# Reading a nanobody interface on a bacterial histidine kinase

How does a protein grip a surface where carboxylates lie among hydrophobic side chains? Covering the hydrophobic groups is favorable, but stripping water from a charge is costly unless a polar partner takes its place. That is the problem posed by our site, on a histidine kinase from Saccharophagus degradans.

The target, possibly one domain of the full protein: MAIKGVIICKNEDSHLAAADIGWGEGIVVELSDSSDVKIGDTLSGLSRGYMVTPCYNETSQSVLTVTVLSGGLPMDAACEIVSNEFERIAS

The starting binder, a nanobody: QVQLQESGGGLVQAGGSLRLSCAASRSGVRFQYVNWYRQPPGMQRELVATILRRGRTYYADSVKGRFTISRDRARNTVYLQMNSLKPEDTGVYYCNALVAARGAPRPRLYWGQGTQVTVSS

Folding the sequences together gives this model.
């Protein structure tokens, strides 16, 4: 059985998202097609290790490819990574 | 264009130390978060350490207490200090970072090319 996770936070600018895979454990992924993934969606086919993998969005009934970047994180850390609050760069 | 460059790898005896560096190719960038991964021979890449935008850090259990990730904002460089090295630490080490850059509309995720670390017994 592949790991399932619920998308808790998402960043349209970086194409990153964080999935809660249970027990407060989060993973950070890069989405290949962010138009098919919304907060609250359930994805199956996730892993904890770095890999590029096809996944199934159970909520939208569609297939997508994700790159798993960081696993084994507390969910708050995973969402902090995904956050679009980056340091200001003066022009 | 931003490119990441790792350096500091090499051959070292067990018990020794190395410091890896990850630097961006241009000025006017800021790391939003940085991971170090490693790929041991014949194995998948695994997360080693993470430093977040505000300085919070995370480590794989296998390296806790021996490795330290840090950032020099003035030099725009992230380091991985590796102490008490063991043969099982052997592998290619990659930095992976979300980078905001002057003139770019949004931050982007980059990988470095990797640097080899070999720990002999």
């Amino acid at each position: 059985m592949a790991i399932k996770g619920v998308i808790i936070c998402k960043n349209e600018d970086s194409h990153l998202a964080a999935a809660d895979i249970g027990w407060g454990e989060g993973i950070v992924v890069e989405l290949s097609d962010s138009s098919d993934v919304k907060i609250g969606d359930t994805l199956s086919g996730l892993s904890r290790g770095y890999m590029v993998t096809p996944c199934y969005n159970e909520t939208s009934q569609s297939v997508l490819t994700v790159t798993v970047l960081s696993g084994g994180l507390p969910m708050d850390a995973a969402c902090e990574i995904v956050s679009n609050e980056f340091e200001r760069i003066a022009s | 264009q931003v490119q990441l460059q790792e350096s500091g790898g090499g051959l070292v005896q067990a018990g020794g130390s190395l410091r890896l560096s990850c630097a961006a190719s241009r000025s006017g960038v800021r790391f939003q978060y940085v991971n170090w991964y490693r790929q041991p021979p014949g194995m998948q890449r695994e997360l080693v350490a993470t430093i977040l935008r505000r300085g919070r850090t995370y480590y794989a259990d296998s390296v806790k207490g021996r490795f330290t990730i840090s950032r020099d904002r003035a030099r725009n460089t992230v380091y991985l200090q590796m102490n008490s090295l063991k043969p099982e630490d052997t592998g290619v080490y990659y930095c992976n970072a979300l980078v905001a850059a002057r003139g770019a509309p949004r931050p982007r995720l980059y990988w470095g090319q990797g640097t080899q670390v070999t720990v002999s017994s």

Numbering is sequential along each chain and follows no antibody scheme. All structures and binding effects here are computed, and only experiments could confirm them. Each design mutates the incumbent, the best binder so far, and is compared with it.

## 1. Arg30Lys + Ala100Pro

Is the Arg30Lys + Ala100Pro variant predicted to bind the target more strongly?

Result: No, it appears comparable.

In CDR1, Arg30 lies against the target's Glu87 and Ile89 and forms a salt bridge with the glutamate; lysine keeps the charge but finds no lasting partner. In CDR3, Ala100 only grazes target Ile89, whereas proline rests on Phe86. The new packing may offset the lost bridge, or neither may matter much here. We keep the starting binder.

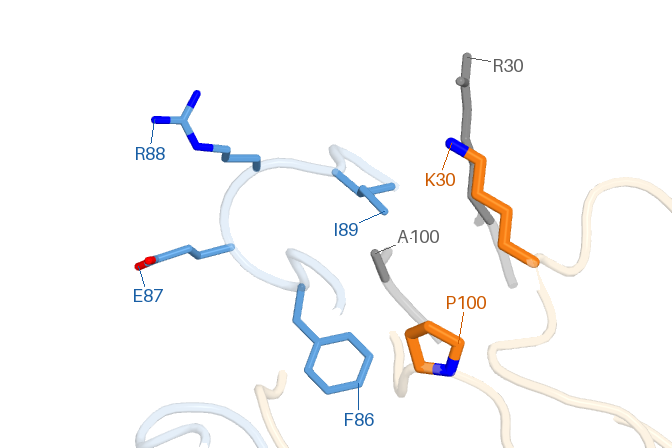
Arg30Lys + Ala100Pro near target Phe86, Glu87 and Ile89, with old side chains gray, new ones orange and target residues blue. Dashes in these pictures mark polar contacts in a single prediction; the text goes by what most predictions agree on, which may be fewer bonds.

## 2. Arg102Pro

Does Arg102Pro give better predicted affinity than the incumbent has?

Result: No, about equal affinity.

Arg102 in CDR3 touches target Ile89 and Ser91 and hydrogen-bonds to the Ala90 backbone. Proline retains only the Ile89 contact, so the others seem to contribute little. The incumbent stays.

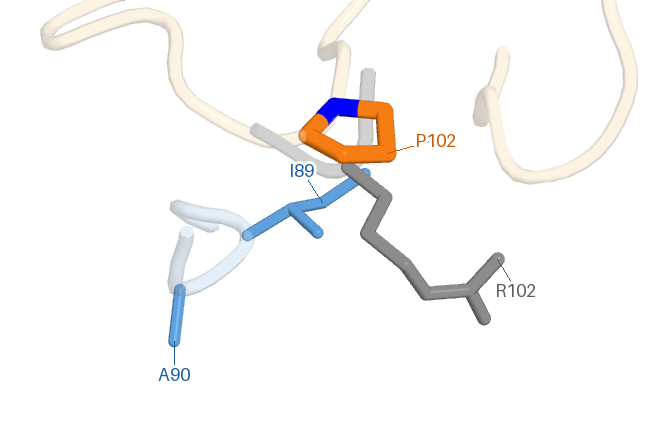
Arg102Pro near target Ile89 and Ala90, with the old binder overlaid on the new pose.

## 3. Asn35Ser

Is the forecast for Asn35Ser a gain, a loss or no change?

Result: No change.

Asn35 in CDR1 hydrogen-bonds to target Ser70, while the shorter serine makes no stable contact. A hydrogen bond can be worth little when water replaces it easily, which may be the case here. Asn35 remains.

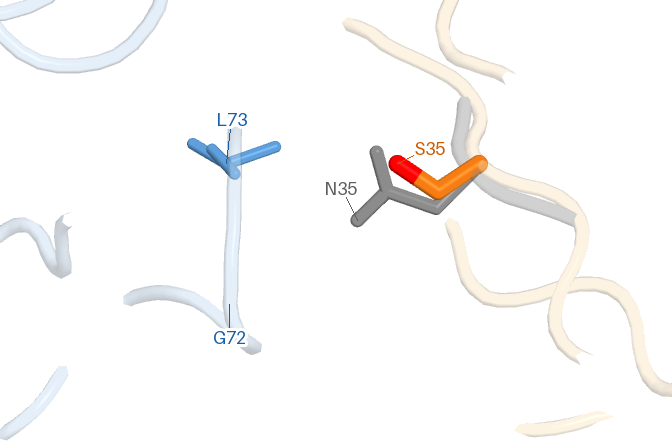
Asn35Ser near target Gly72 and Leu73, with the old binder overlaid on the new pose.

## 4. Tyr33Arg

Is Tyr33Arg expected to compromise binding?

Result: No, it greatly strengthens predicted binding.

Tyr33 in CDR1 rests on Ile81, in a target helix. Arginine instead forms a salt bridge with Glu30 on a target strand, lies against Leu16 and hydrogen-bonds to the Ser14 backbone. It probably suits this mixed patch because it offers both a hydrocarbon stem and a charged, hydrogen-donating tip.

The whole binder shifts, too. Its Asn35 trades target Ser70 for Glu30, its framework Tyr37 engages Val52 and Thr67, and its Leu52 leaves Glu80 and Ile81. This design becomes the incumbent.

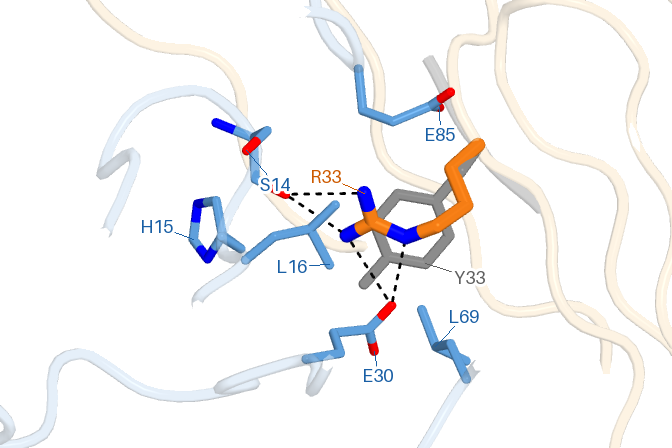
Tyr33Arg near target Ser14, Leu16 and Glu30, with the old binder overlaid on the new pose.

## 5. Leu52Ser + Leu109Ile

Is the Leu52Ser + Leu109Ile variant predicted to bind worse than the incumbent?

Result: Yes, far worse.

Leu52 in CDR2 now lies against target Glu85, and Leu109 in CDR3 against His15 and Glu30. Serine removes hydrophobic bulk, and isoleucine moves a branch closer to the backbone. Either could spoil the fit, but the variant has no reliable pose to inspect. Both leucines stay.

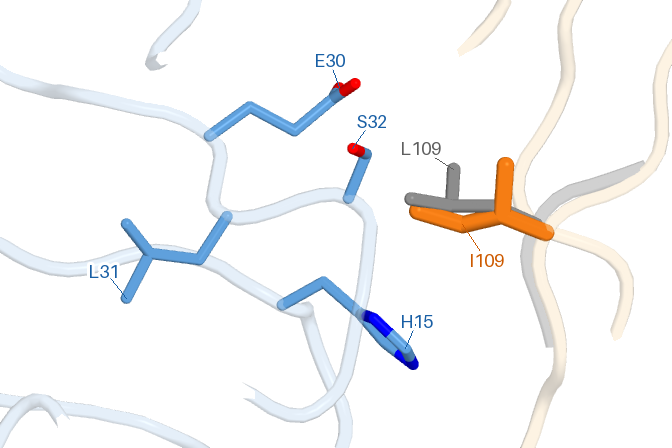
Leu109Ile near target His15 and Glu30, with the variant overlaid on the earlier pose.

## 6. Ala100Arg

What is the computed binding outcome of Ala100Arg?

Result: An improvement.

In the shifted pose, Ala100 of CDR3 touches target Phe86 and Ile89. Arginine keeps the Ile89 contact and adds a hydrogen bond to the Glu87 backbone. The binder's Arg33, Arg53 and Arg54 also gain polar contacts with target Glu85 and Phe86, though its Arg30 lets go of Ile89. A long hydrogen-bond donor seems to suit this acidic loop, and the design takes over as incumbent.

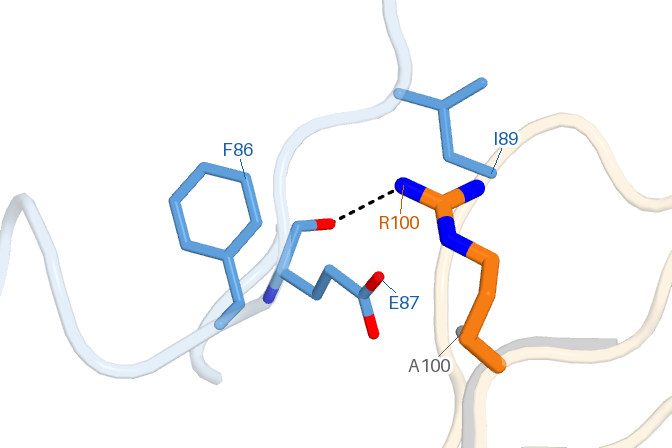
Ala100Arg near target Phe86, Glu87 and Ile89.

## 7. Leu52Tyr

Is the Leu52Tyr variant predicted to bind more strongly?

Result: No, it appears to bind much more weakly.

With tyrosine replacing the CDR2 leucine that rests on target Glu85, no dependable pose emerges. The ring may be too bulky. Together with design 5, this suggests a space fitted to a medium-sized hydrophobic side chain, although serine was not tested alone. We keep Leu52.

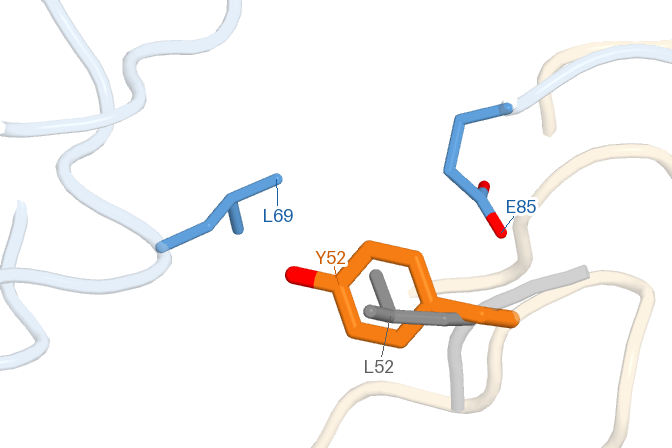
Leu52Tyr near target Leu69 and Glu85, with the variant overlaid on the earlier pose.

## 8. Pro105Ile

Does Pro105Ile improve on the incumbent's modelled affinity?

Result: No, the two are about equal.

Pro105 in CDR3 has no persistent target contact, and isoleucine merely brushes Ile89. Next door, the binder's Arg106 loses a salt bridge with target Glu12, and its Pro107 leaves Phe86. The loop adjusts to no apparent benefit, and proline stays.

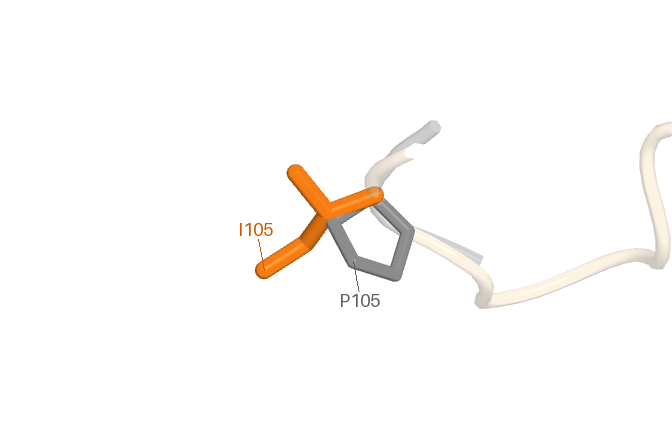
Pro105Ile, with no target residue near enough to draw.

## 9. Arg53Tyr + Tyr58Ser

Does Arg53Tyr + Tyr58Ser bring a predicted gain, a loss or no change?

Result: A large loss.

Both positions are in CDR2. Arg53 lies along target Glu85, Phe86 and Glu87 and hydrogen-bonds to the Asn84 and Phe86 backbones. Tyr58 covers target Tyr50 and Ser70 and hydrogen-bonds to the serine. The variant gives up both a charge and the ring at 58, and cannot be placed reliably, so we cannot divide the blame. The incumbent stands.

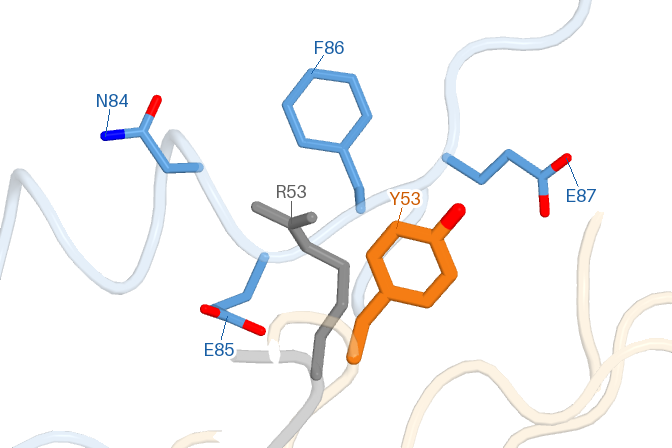
Arg53Tyr near target Asn84, Glu85, Phe86 and Glu87.

## 10. Arg53Tyr + Pro107Met

Is Arg53Tyr + Pro107Met expected to compromise binding?

Result: No, it strengthens predicted binding.

Tyr53 loses arginine's bonds to the target's Asn84 and Phe86 backbones, but still lies along Glu85 to Glu87 and keeps its own backbone bond to Glu85. In CDR3, Met107 preserves proline's contacts with target Asp13 and Phe86 and adds a backbone hydrogen bond to His15, plausibly because methionine has the amide hydrogen that proline lacks.

The binder's Arg100 gains a salt bridge with target Glu87, while its Arg33 and Arg106 lose theirs with Glu85 and Glu12. Neither mutation can claim the credit alone, but tolerance of Tyr53 here casts suspicion on Tyr58Ser in design 9. Both mutations enter the incumbent.

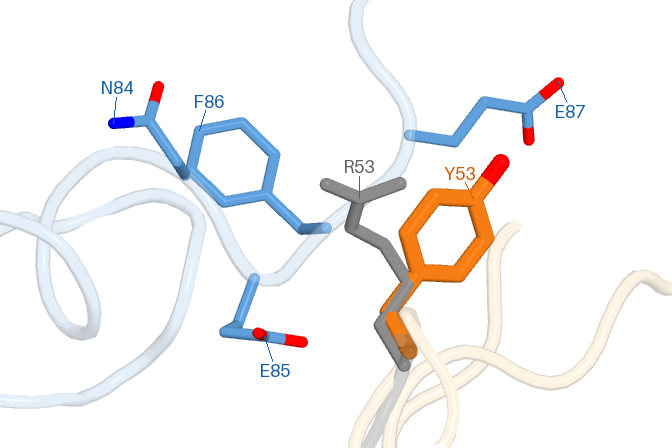
Arg53Tyr beside the target stretch from Asn84 to Glu87.

## 11. Arg30Ile + Tyr58Phe

Is the Arg30Ile + Tyr58Phe variant computed to be a worse binder than the incumbent?

Result: Yes, much worse.

The binder adopts a different pose. Ile30 in CDR1 meets target Phe86 instead of bridging to Glu87. Phe58 in CDR2, lacking the hydroxyl, moves from target Tyr50 and Ser70 to Leu73, Pro74 and Ala77. These hydrophobic contacts apparently cannot replace the arrangement they displace, and neither mutation is kept.

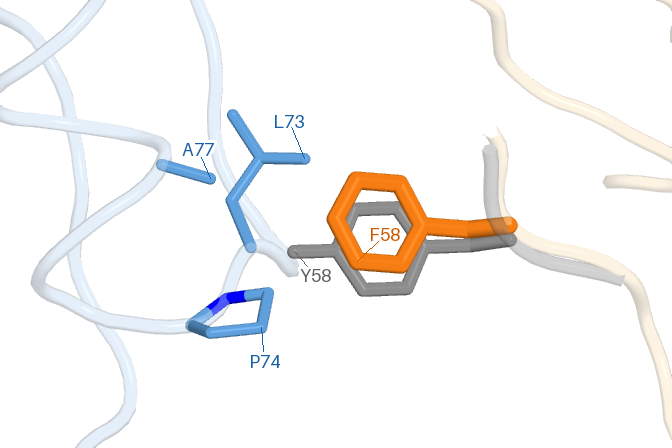
Tyr58Phe near target Leu73, Pro74 and Ala77, with the old binder overlaid on the new pose.

## 12. Gln32Phe

What is the predicted binding outcome of Gln32Phe?

Result: A large reduction.

Gln32 in CDR1 hydrogen-bonds to both the backbone and the side chain of target Glu87. A phenyl ring can do neither and may leave the carboxylate short of partners. The variant yields no convincing pose, and glutamine stays.

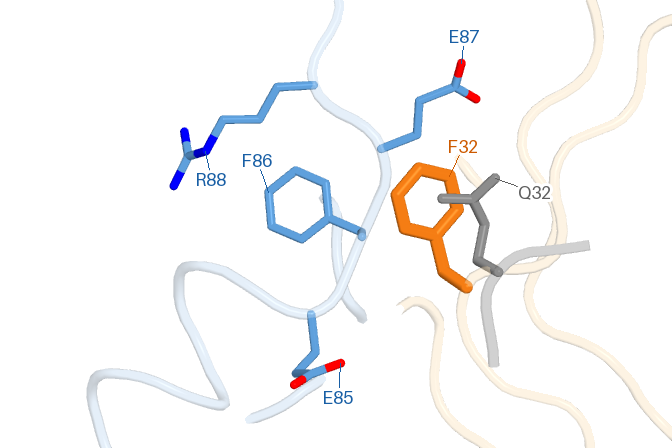
Gln32Phe near target Glu85, Phe86 and Glu87, with the variant overlaid on the earlier pose.

## 13. Pro105Ile

On the present incumbent, is the Pro105Ile variant predicted to bind more strongly?

Result: No, it appears to bind far more weakly.

The mutation that was neutral in design 8 now leaves no trustworthy pose. Contacts do not explain this, since Pro105 still has no regular target partner. Perhaps CDR3 depends more on this proline's rigidity once Pro107 is gone. Pro105 remains.

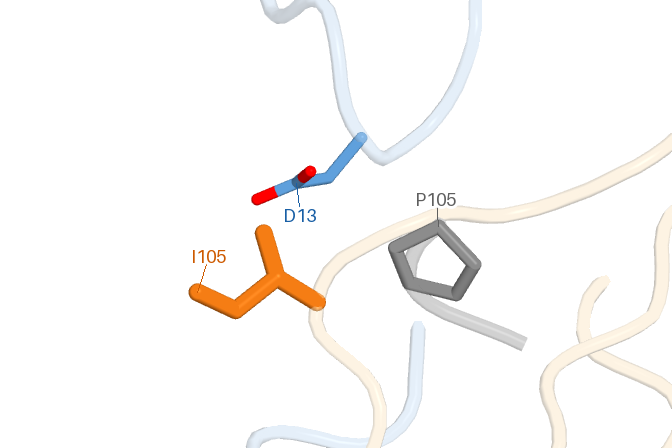
Pro105Ile near target Asp13, with the variant overlaid on the earlier pose.

## 14. Arg30Ile

Does Arg30Ile alone give better predicted affinity than the incumbent has?

Result: No, much poorer affinity.

Isoleucine cannot form this CDR1 arginine's salt bridge with target Glu87, and no reliable pose is found. This mutation could therefore account for design 11 by itself. Lysine was tolerated in design 1, though in the earlier pose, so positive charge may be what counts. We keep Arg30.

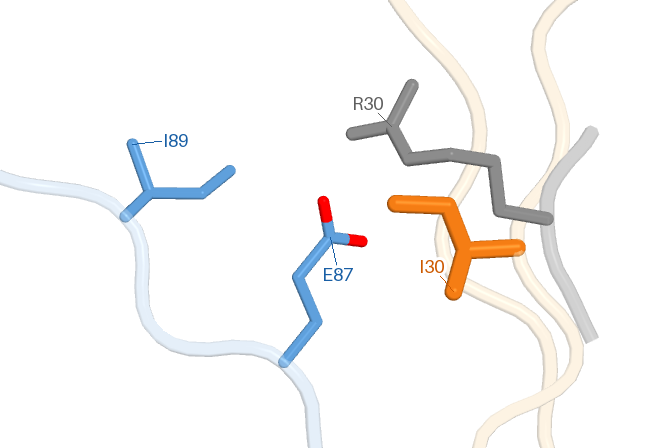
Arg30Ile near target Glu87 and Ile89, with the variant overlaid on the earlier pose.

## 15. Tyr58His

Should we expect a gain, a loss or no change from Tyr58His?

Result: No change in predicted binding.

Like tyrosine, histidine at this CDR2 position covers target Tyr50 and Ser70, but its hydrogen bond goes to the Leu69 backbone instead of Ser70. The binder's Arg106 also regains its bridge with target Glu12. Either polar ring seems adequate, and the incumbent stays.

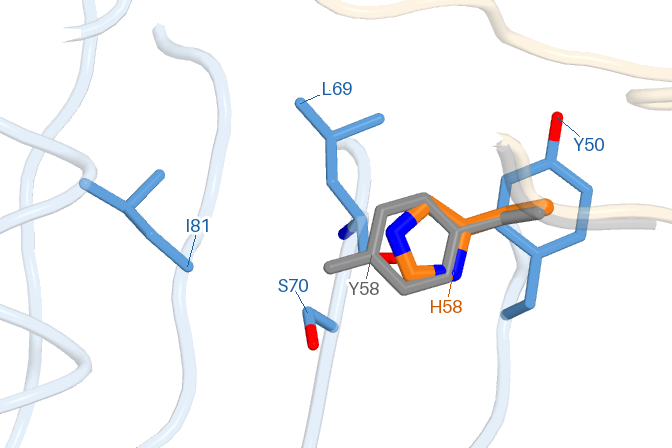
Tyr58His near target Tyr50, Leu69 and Ser70.

## 16. Arg33Met + Pro105Ile

Is Arg33Met + Pro105Ile predicted to compromise binding?

Result: Yes, severely.

The pose changes. Methionine in CDR1 abandons arginine's target partners, Ser14, Leu16 and Glu30, for Ser70 and Ile81. In CDR3, Ile105 skims target Asp13 and Ser14, where proline had no settled contact. Losing the charge at 33 plausibly hurts, but Pro105Ile alone is already damaging, so this design cannot establish that. Both mutations are dropped.

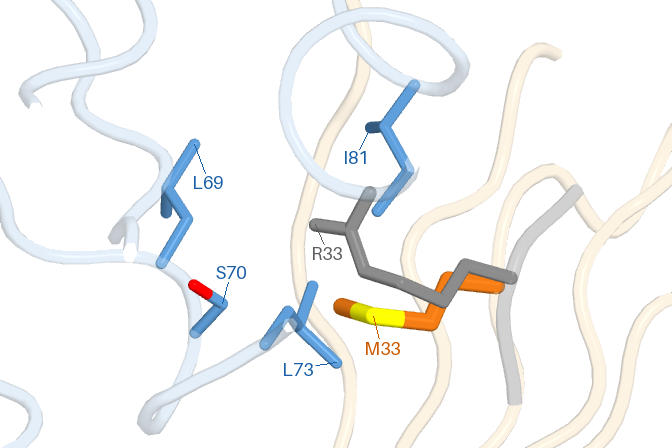
Arg33Met near target Ser70 and Ile81, with the old binder overlaid on the new pose.

## 17. Arg100Tyr

Is the Arg100Tyr variant modelled as binding worse than the incumbent?

Result: Yes, far worse.

Arg100 in CDR3 holds target Glu87 by a salt bridge and a bond to its backbone, while resting on Ile89. With tyrosine, no credible pose appears. Since earlier designs accommodate alanine and proline here, the ring's bulk may matter as well as the lost charge. Arginine stays.

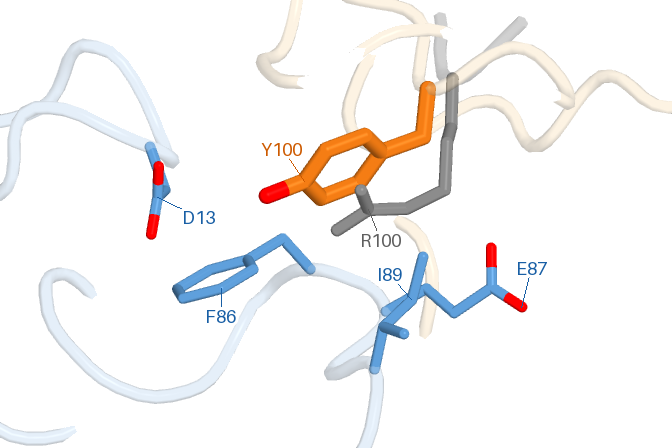
Arg100Tyr near target Phe86, Glu87 and Ile89, with the variant overlaid on the earlier pose.

## What does this target want?

The best binder overall is design 10, carrying Tyr33Arg + Arg53Tyr + Ala100Arg + Pro107Met. It is predicted to bind far better than the starting nanobody, with a confidently modelled interface.

Its sequence: QVQLQESGGGLVQAGGSLRLSCAASRSGVRFQRVNWYRQPPGMQRELVATILYRGRTYYADSVKGRFTISRDRARNTVYLQMNSLKPEDTGVYYCNALVRARGAPRMRLYWGQGTQVTVSS

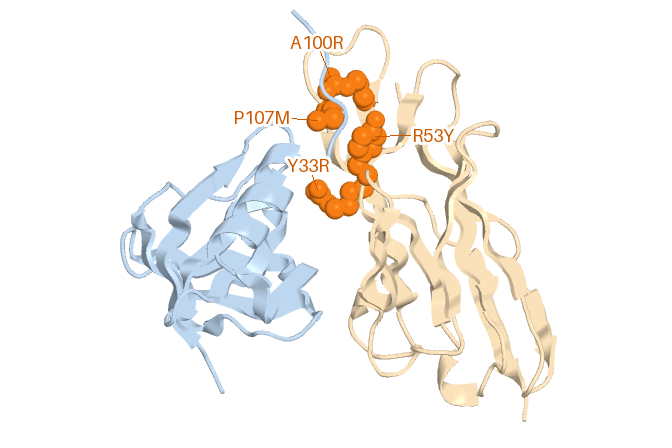
The final complex, with the target pale blue, the binder pale orange and side chains that differ from the start as orange spheres.

The predictions favor polar partners for the target's glutamates. Arginine at binder position 33, reaching target Glu30, gives the largest gain. Around target Glu87, they favor arginines at binder positions 30 and 100 and a hydrogen-bonding glutamine at 32.

Beside these charges, they favor close packing: the binder's Leu52 against target Glu85, and a polar ring, tyrosine or histidine, at 58 against target Tyr50. The binder's Tyr53 and Met107, both touching target Phe86, are supported as a pair.

They disfavor hydrophobic or aromatic replacements for the partners of Glu87, a bulky ring at binder position 52, and isoleucine at 105 once Tyr53 and Met107 are present. A mutation that looks harmless in one binder needs checking again when its neighbors change.